# Side-chain replacements in a minibinder for a type VI secretion-associated protein

A tryptophan on one of the target's helices marks this binding site, and in the modelled complex it meets a second tryptophan supplied by the binder. The target is a type VI secretion-associated protein from Acetobacteraceae, possibly a single domain of it, and the binder is an 85-residue minibinder. Every structure and outcome here is a computed prediction, untested by experiment.

Target sequence: MPAHGDFIRRRLPGELVAAFDGWAAAGLQAAQDRLGLEGFAARYDAMPCWRLALPAGACGELPVSGVMAPSRDRVGRRFFLLLAAPVPPPGEDWFALLQELARRALTENWDADRLAAALPEPFGESLSSGWWHEGQDWPVPNLIPPEHVFQLLGAA

Starting binder: GRKIRPRIFLDIRVINVNGTIWFIIQFGLYPMTPDGEPPPYRSKYYYRYESPEYTRYYYREDDPERGETRYRDYTDYEVYDDDDQ

A model of the two together, with the target as the first chain:
Amino acid sequence: MPAHGDFIRRRLPGELVAAFDGWAAAGLQAAQDRLGLEGFAARYDAMPCWRLALPAGACGELPVSGVMAPSRDRVGRRFFLLLAAPVPPPGEDWFALLQELARRALTENWDADRLAAALPEPFGESLSSGWWHEGQDWPVPNLIPPEHVFQLLGAA
Amino acid sequence: GRKIRPRIFLDIRVINVNGTIWFIIQFGLYPMTPDGEPPPYRSKYYYRYESPEYTRYYYREDDPERGETRYRDYTDYEVYDDDDQ
Repeated sequence: MPAHGDFIRRRLPGELVAAFDGWAAAGLQAAQDRLGLEGFAARYDAMPCWRLALPAGACGELPVSGVMAPSRDRVGRRFFLLLAAPVPPPGEDWFALLQELARRALTENWDADRLAAALPEPFGESLSSGWWHEGQDWPVPNLIPPEHVFQLLGAA
Repeated sequence: GRKIRPRIFLDIRVINVNGTIWFIIQFGLYPMTPDGEPPPYRSKYYYRYESPEYTRYYYREDDPERGETRYRDYTDYEVYDDDDQ
């Protein structure tokens, strides 16, 4: 059976990858410029796991649904994990399952192959749009404008 | 140049799980070490793939001869030294 690495080599990066790449670069740079090193770190440490459902056109031609969570690597780098599929918003239970999967993968330090094997196929439907978590809805049906990405981080 | 400007690192994996394409994306500010370590110097670069139908963007780490493509973080440093040994 082909390994997950083989699928990566075969799949196109597409407009979605380009959109995330550009957004991450501009947004994180703007967040660091605004908050400074210490401010960024403090708010990162309080960041919740966000759910997101973006319509077609936001990140290329396909809609995007997924979760984004803070995570540290082994050397303590503050990074983010985005798990996304190019699908219309599935049901609330799918988002809940995916969020819990992300939490487990990060707390138990899963490698990418184990995480990939556990990804749940989309199920159900919803009218979700934008970004949200238990404490907040942020109904921007797009990638958060770079100058506002710092607001995805927690309160200091 | 004087100083290395912070850069974004990306590690993007595109996988197919039972017919669903997934993006597993890890990214962050480089350097983001909480210990205040100086930023490491790297000479990796961003790679763009083009096809007759449209242009695709992804980060690529080595081995175009084998046709292997992996989405990785890269470091876009202002080079002010010879290289990273």

The binder's second strand pairs with a target strand through backbone hydrogen bonds to target F80, L82 and A84, while its side chains reach the surrounding helices. Each round makes one replacement in the parent sequence, meaning the best binder so far.

## Round 1: G28M

Binder G28, on the second strand, only grazes target L28, R78 and F79. Is G28M affinity-enhancing, affinity-reducing or affinity-neutral?

Result: Strongly affinity-reducing in the prediction, so glycine stays. The binder has no reliable placement, which suggests that a long side chain cannot fit beside the paired strands.

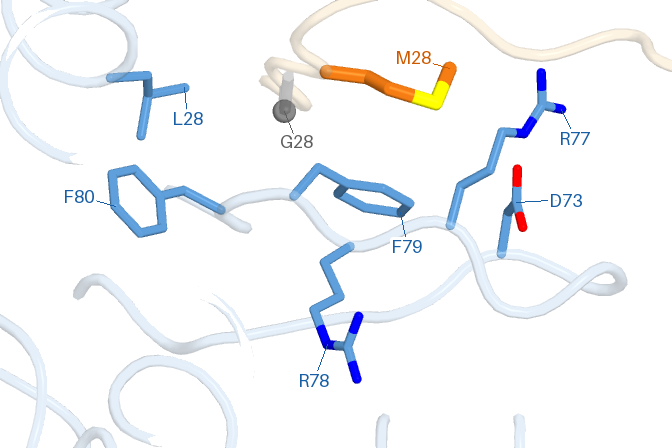
G28M near target L28, R78 and F79, with the old residue gray, the new one orange and target residues blue. Throughout, dashed lines are the polar contacts of just the one model drawn; the discussion ignores those that don't recur across predictions.

## Round 2: G28W

The same glycine, lying lightly against target L28, R78 and F79, becomes tryptophan. Does G28W weaken the interaction?

Result: Yes, it is predicted to weaken it greatly, and it is dropped. Again the pose is uncertain. Two different bulky residues both fail, so lack of room is the likely cause.

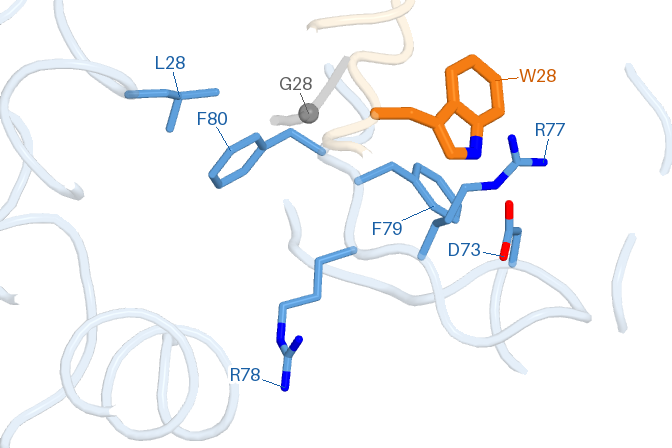
G28W beside target L28, R77, R78 and F79.

## Round 3: F27T

Binder F27 nestles among target W23, A24, L28, M68 and F80, and shares a backbone hydrogen bond with F80. Is the F27T variant a weaker or stronger partner?

Result: Much weaker, the prediction suggests, so phenylalanine remains. No dependable pose emerges. Small, polar threonine probably cannot fill the hydrophobic pocket that holds the ring.

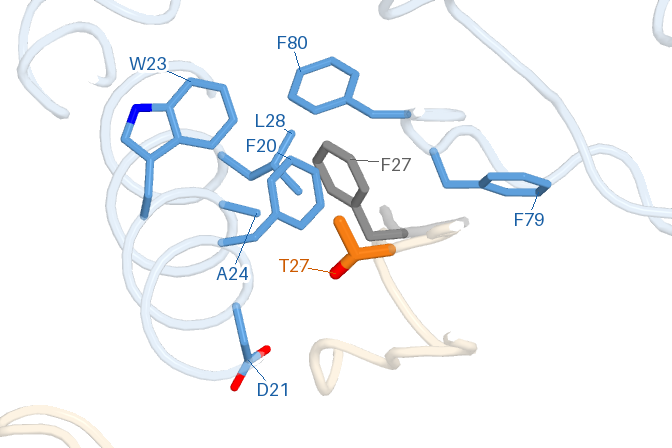
F27T among target W23, A24, L28 and F80.

## Round 4: E68Y

Binder E68, on the fifth strand, makes no lasting contact with the target. Does E68Y enhance affinity, reduce it or leave it alone?

Result: It is computed to be affinity-neutral, and the parent sequence stands. Tyrosine finds no steady partner either.

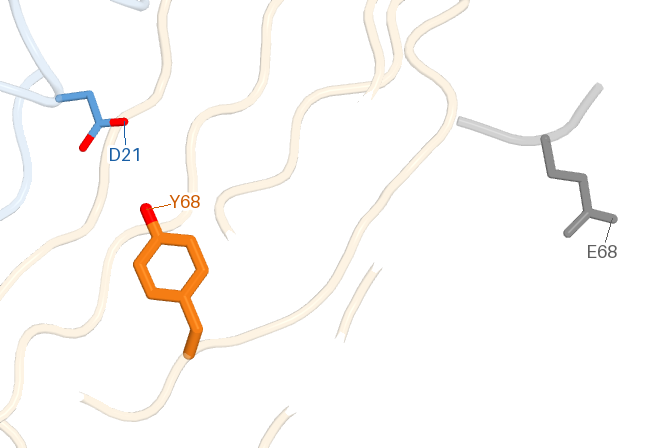
E68Y and target D21, with the old binder laid onto the new pose.

## Round 5: D73I

Binder D73, farther along the fifth strand, also lacks a consistent target contact. Does D73I weaken the interaction?

Result: No, the predicted interaction tightens greatly, and D73I joins the parent sequence. Isoleucine rests against target D21, the pose shifts, and binder P34 meets target F79. Removing a negative charge near D21 may relieve repulsion, while the branched side chain adds packing.

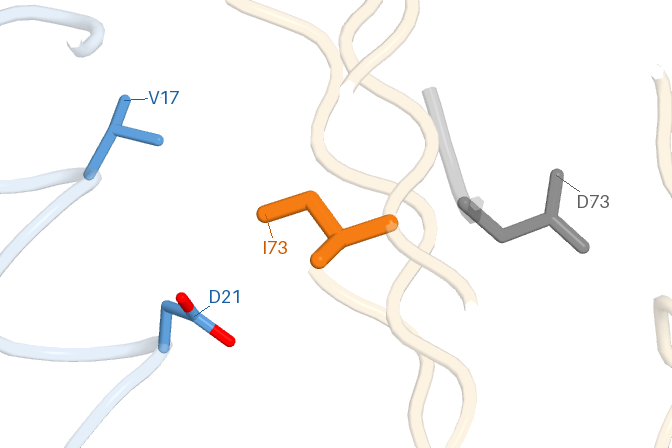
D73I near target V17 and D21, with the old binder laid onto the new pose.

## Round 6: R56M

Binder R56, on the fourth strand, forms a salt bridge with target D21. Is the R56M variant a weaker or stronger partner?

Result: Far weaker, as modelled, so arginine stays. Methionine touches D21 but cannot pair with its charge, which is probably the main cost. Binder Y58 also loses its hydrogen bond and packing with D21, and binder P34 leaves target F79. A hydrogen bond gained between binder N18 and target E121 does not appear to compensate.

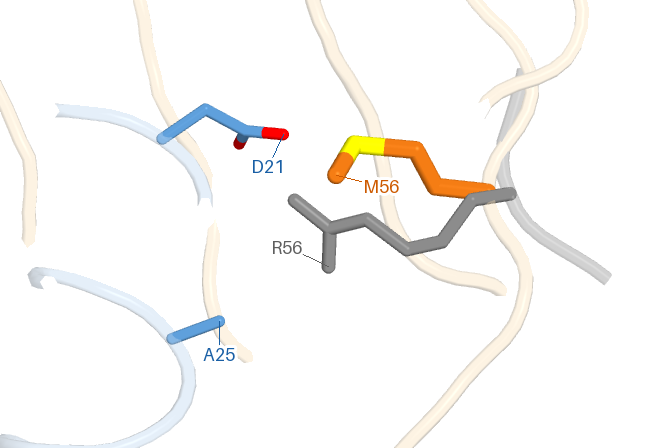
R56M beside target D21 and A25.

## Round 7: I73Y

Binder I73 leans on target D21. Is I73Y affinity-enhancing, affinity-reducing or affinity-neutral?

Result: Sharply affinity-reducing by prediction, so isoleucine is kept. Tyrosine contacts target V17 instead, and binder I24, P34 and Y58 lose their packing against target L115, F79 and D21, respectively. Being uncharged is apparently not enough here, and the ring may be too large.

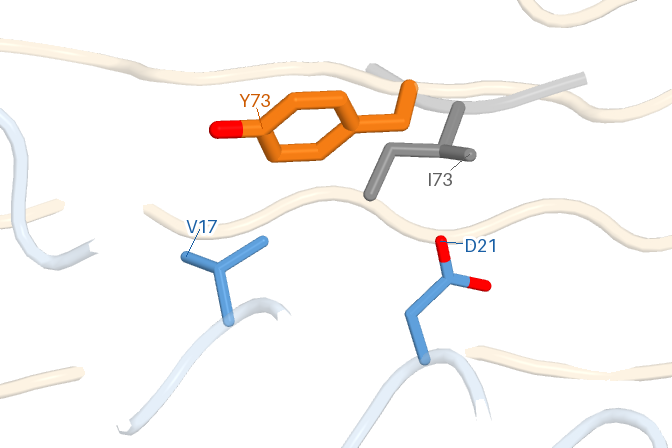
I73Y next to target V17 and D21.

## Round 8: P6L

Binder P6, on the first strand, lies against target Q29 and Q32. Does P6L weaken the interaction?

Result: No, the modelled interaction tightens, and P6L is carried forward. Leucine keeps Q32 and reaches target L37, while binder I8 picks up Q29 and binder F23 gains target F20. Some contacts lapse, including the hydrogen bond from binder Y58 to target D21. Leucine's hydrophobic reach may explain the gain, and it generally suits a strand better than proline.

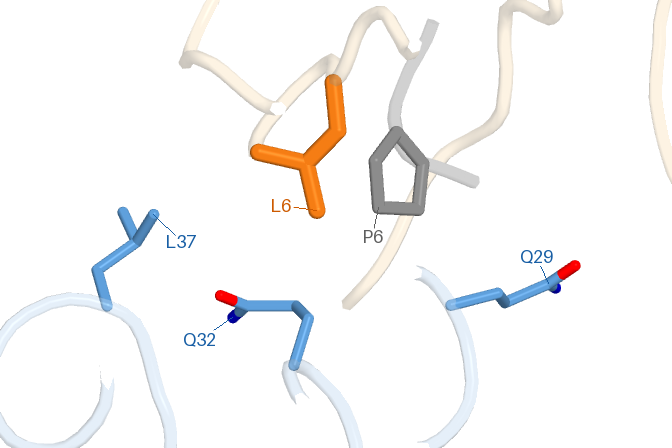
P6L with target Q29, Q32 and L37.

## Round 9: S43D

Binder S43 sits in a loop with no regular target contact. Is the S43D variant a weaker or stronger partner?

Result: Apparently neither, by prediction, so serine stays. Aspartate is also out of contact, probably too distant for its charge to matter.

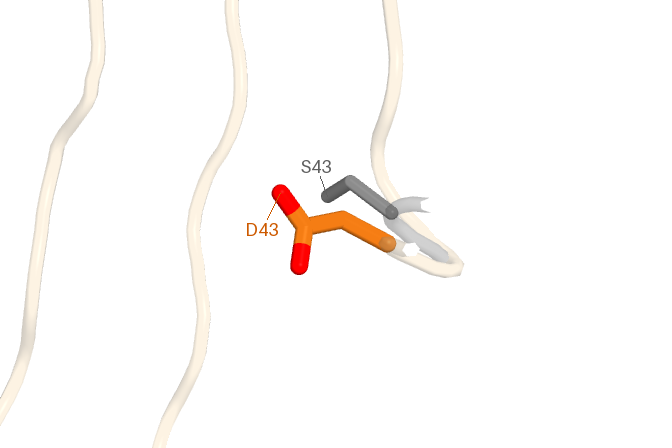
S43D, with no target residue close enough to draw.

## Round 10: R66K

Binder R66 reaches from a loop to form a salt bridge with target D113. Does R66K enhance affinity, reduce it or leave it alone?

Result: It is modelled as affinity-neutral and is not adopted. Lysine preserves the charge and the bridge. Binder I15 and I24 lose contact with target A116 and L115, respectively, at no evident cost.

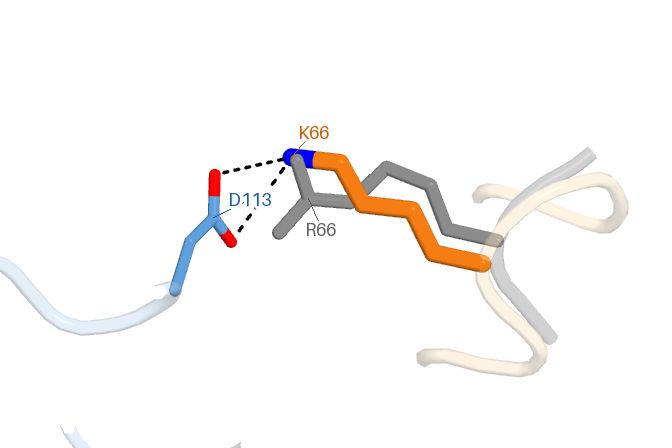
R66K and target D113.

## Round 11: I25S

Binder I25 touches target F20 and L82 and makes a backbone hydrogen bond with L82. Does I25S weaken the interaction?

Result: No, the predicted interaction is essentially unaffected, and the parent sequence stands. Serine keeps F20 and the backbone bond but gives up packing against L82. New contacts, including a hydrogen bond from binder Q26 to target S71, may offset losses here and nearby.

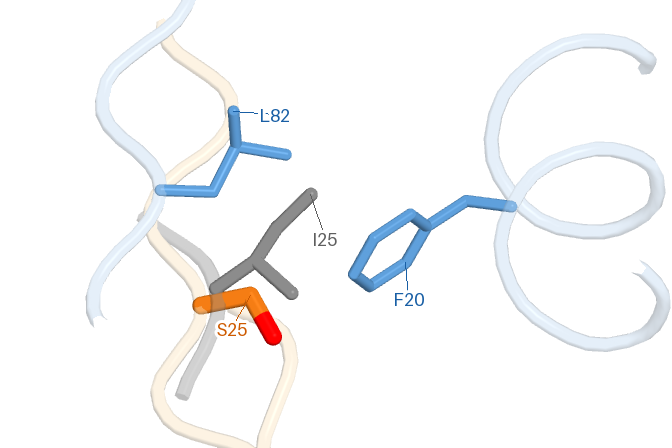
I25S beside target F20 and L82.

## Round 12: I4V

Binder I4, early in the first strand, just brushes target L37. Is the I4V variant a weaker or stronger partner?

Result: Neither, as far as the prediction shows, so isoleucine remains. Valine makes the same glancing contact, suggesting that the extra carbon contributes little.

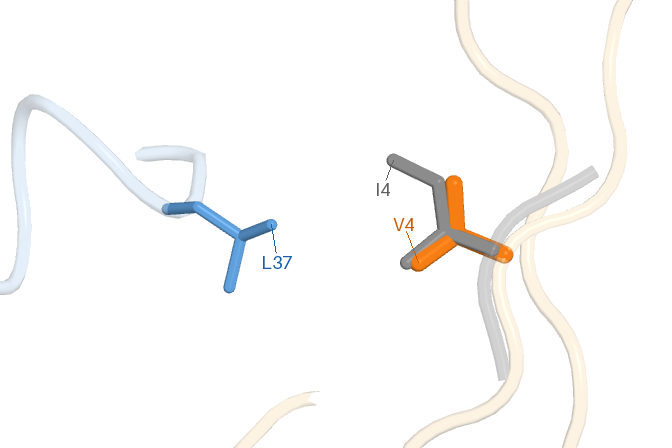
I4V near target L37.

## Round 13: I8Q

Binder I8 lies along a target helix at A25, L28 and Q29. Is I8Q affinity-enhancing, affinity-reducing or affinity-neutral?

Result: Affinity-neutral, as computed, and it is not kept. Glutamine still packs against A25 and L28, and it hydrogen-bonds to the A25 backbone, perhaps balancing the lost Q29 contact.

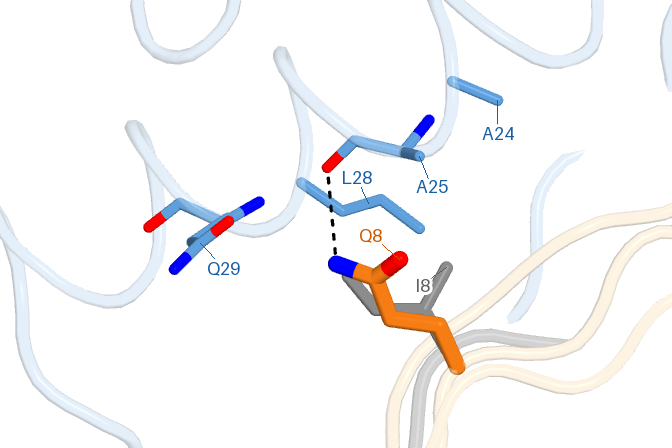
I8Q alongside target A25, L28 and Q29.

## Round 14: I8W

The same isoleucine, touching target A25, L28 and Q29, becomes tryptophan. Does I8W weaken the interaction?

Result: Yes, it is expected to weaken it, so isoleucine stays. Tryptophan covers target A24, A25 and L28, while binder F23 loses target F20 and binder F27 loses target W23. Since glutamine is tolerated, the likely problem is bulk that disturbs neighbouring packing.

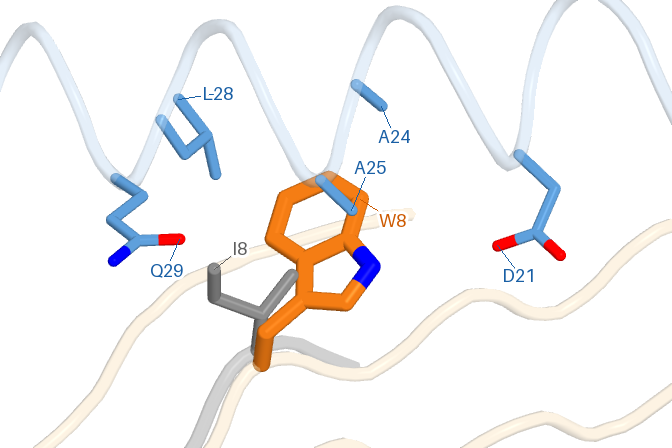
I8W alongside target A24, A25, L28 and Q29.

## Round 15: R66N

Binder R66, the salt-bridge partner of target D113, becomes uncharged asparagine. Is the R66N variant a weaker or stronger partner?

Result: Apparently neither in the prediction, and arginine remains. Asparagine has no stable target contact, so this bridge seems dispensable.

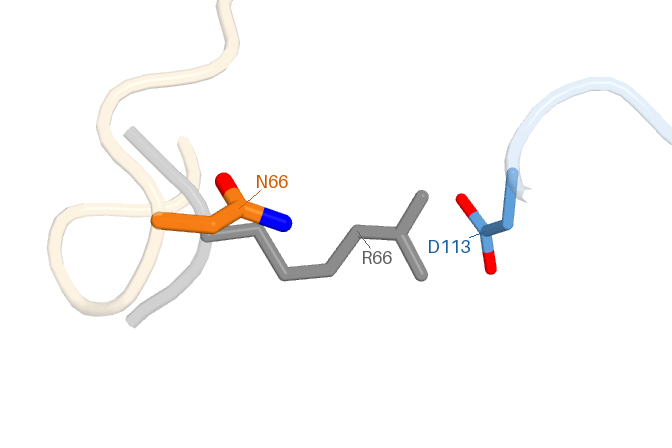
R66N and target D113.

## Round 16: L29F

Binder L29, on the second strand, contacts target L28 and Q32. Does L29F enhance affinity, reduce it or leave it alone?

Result: It is predicted to be affinity-neutral, so leucine stays. Phenylalanine keeps both partners and adds target L37 and F40. The contacts do not explain why this brings no gain.

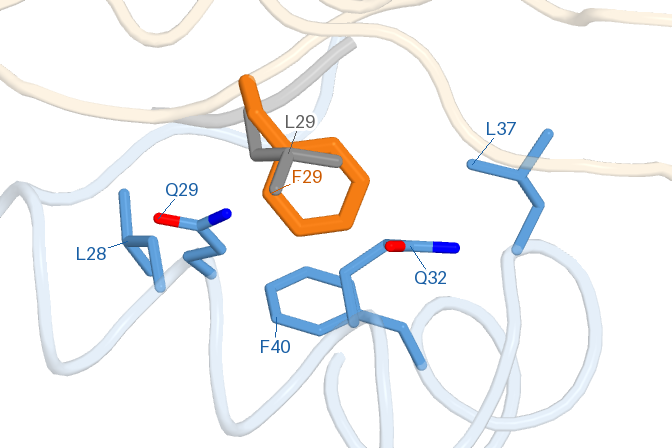
L29F among target L28, Q32, L37 and F40.

## The design with P6L and D73I

The best design overall carries P6L and D73I. It ranks far above the start, and its interface is predicted with confidence.

Final binder: GRKIRLRIFLDIRVINVNGTIWFIIQFGLYPMTPDGEPPPYRSKYYYRYESPEYTRYYYREDDPERGETRYRIYTDYEVYDDDDQ

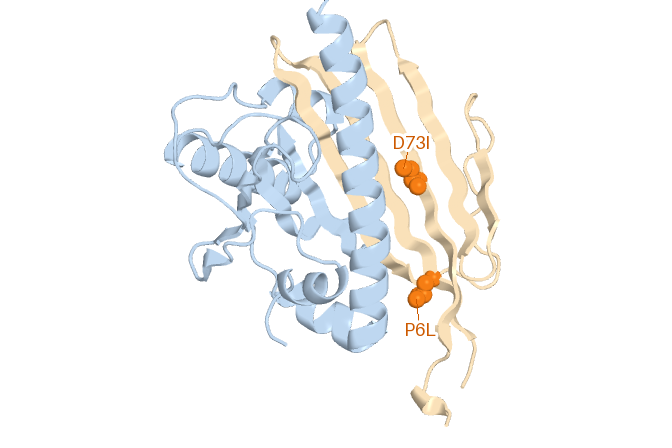
The whole complex, with the target pale blue, the binder pale orange and the P6L and D73I side chains as orange spheres.

## What this target wants from a binder

The predictions favor a binder strand paired with target F80, L82 and A84 and bearing large hydrophobic side chains. Binder F27 fills a pocket where threonine fails. Binder W22, F23 and I24 also pack extensively, with W22 against target W94, though none of them is varied here. Binder position 28 does best as glycine, tolerating neither methionine nor tryptophan.

Around target D21, the predictions favor a positive charge at binder position 56 and a branched aliphatic residue at 73, where aspartate and tyrosine are best avoided. On the binder's first strand, they prefer leucine to proline at position 6, and isoleucine or glutamine to bulky tryptophan at 8.

The replacements tried at binder positions 4, 25, 29, 43, 66 and 68 make little difference. Similar contacts can therefore carry very different weight: predicted binding falls sharply without the salt bridge to target D21, yet holds without the one to target D113.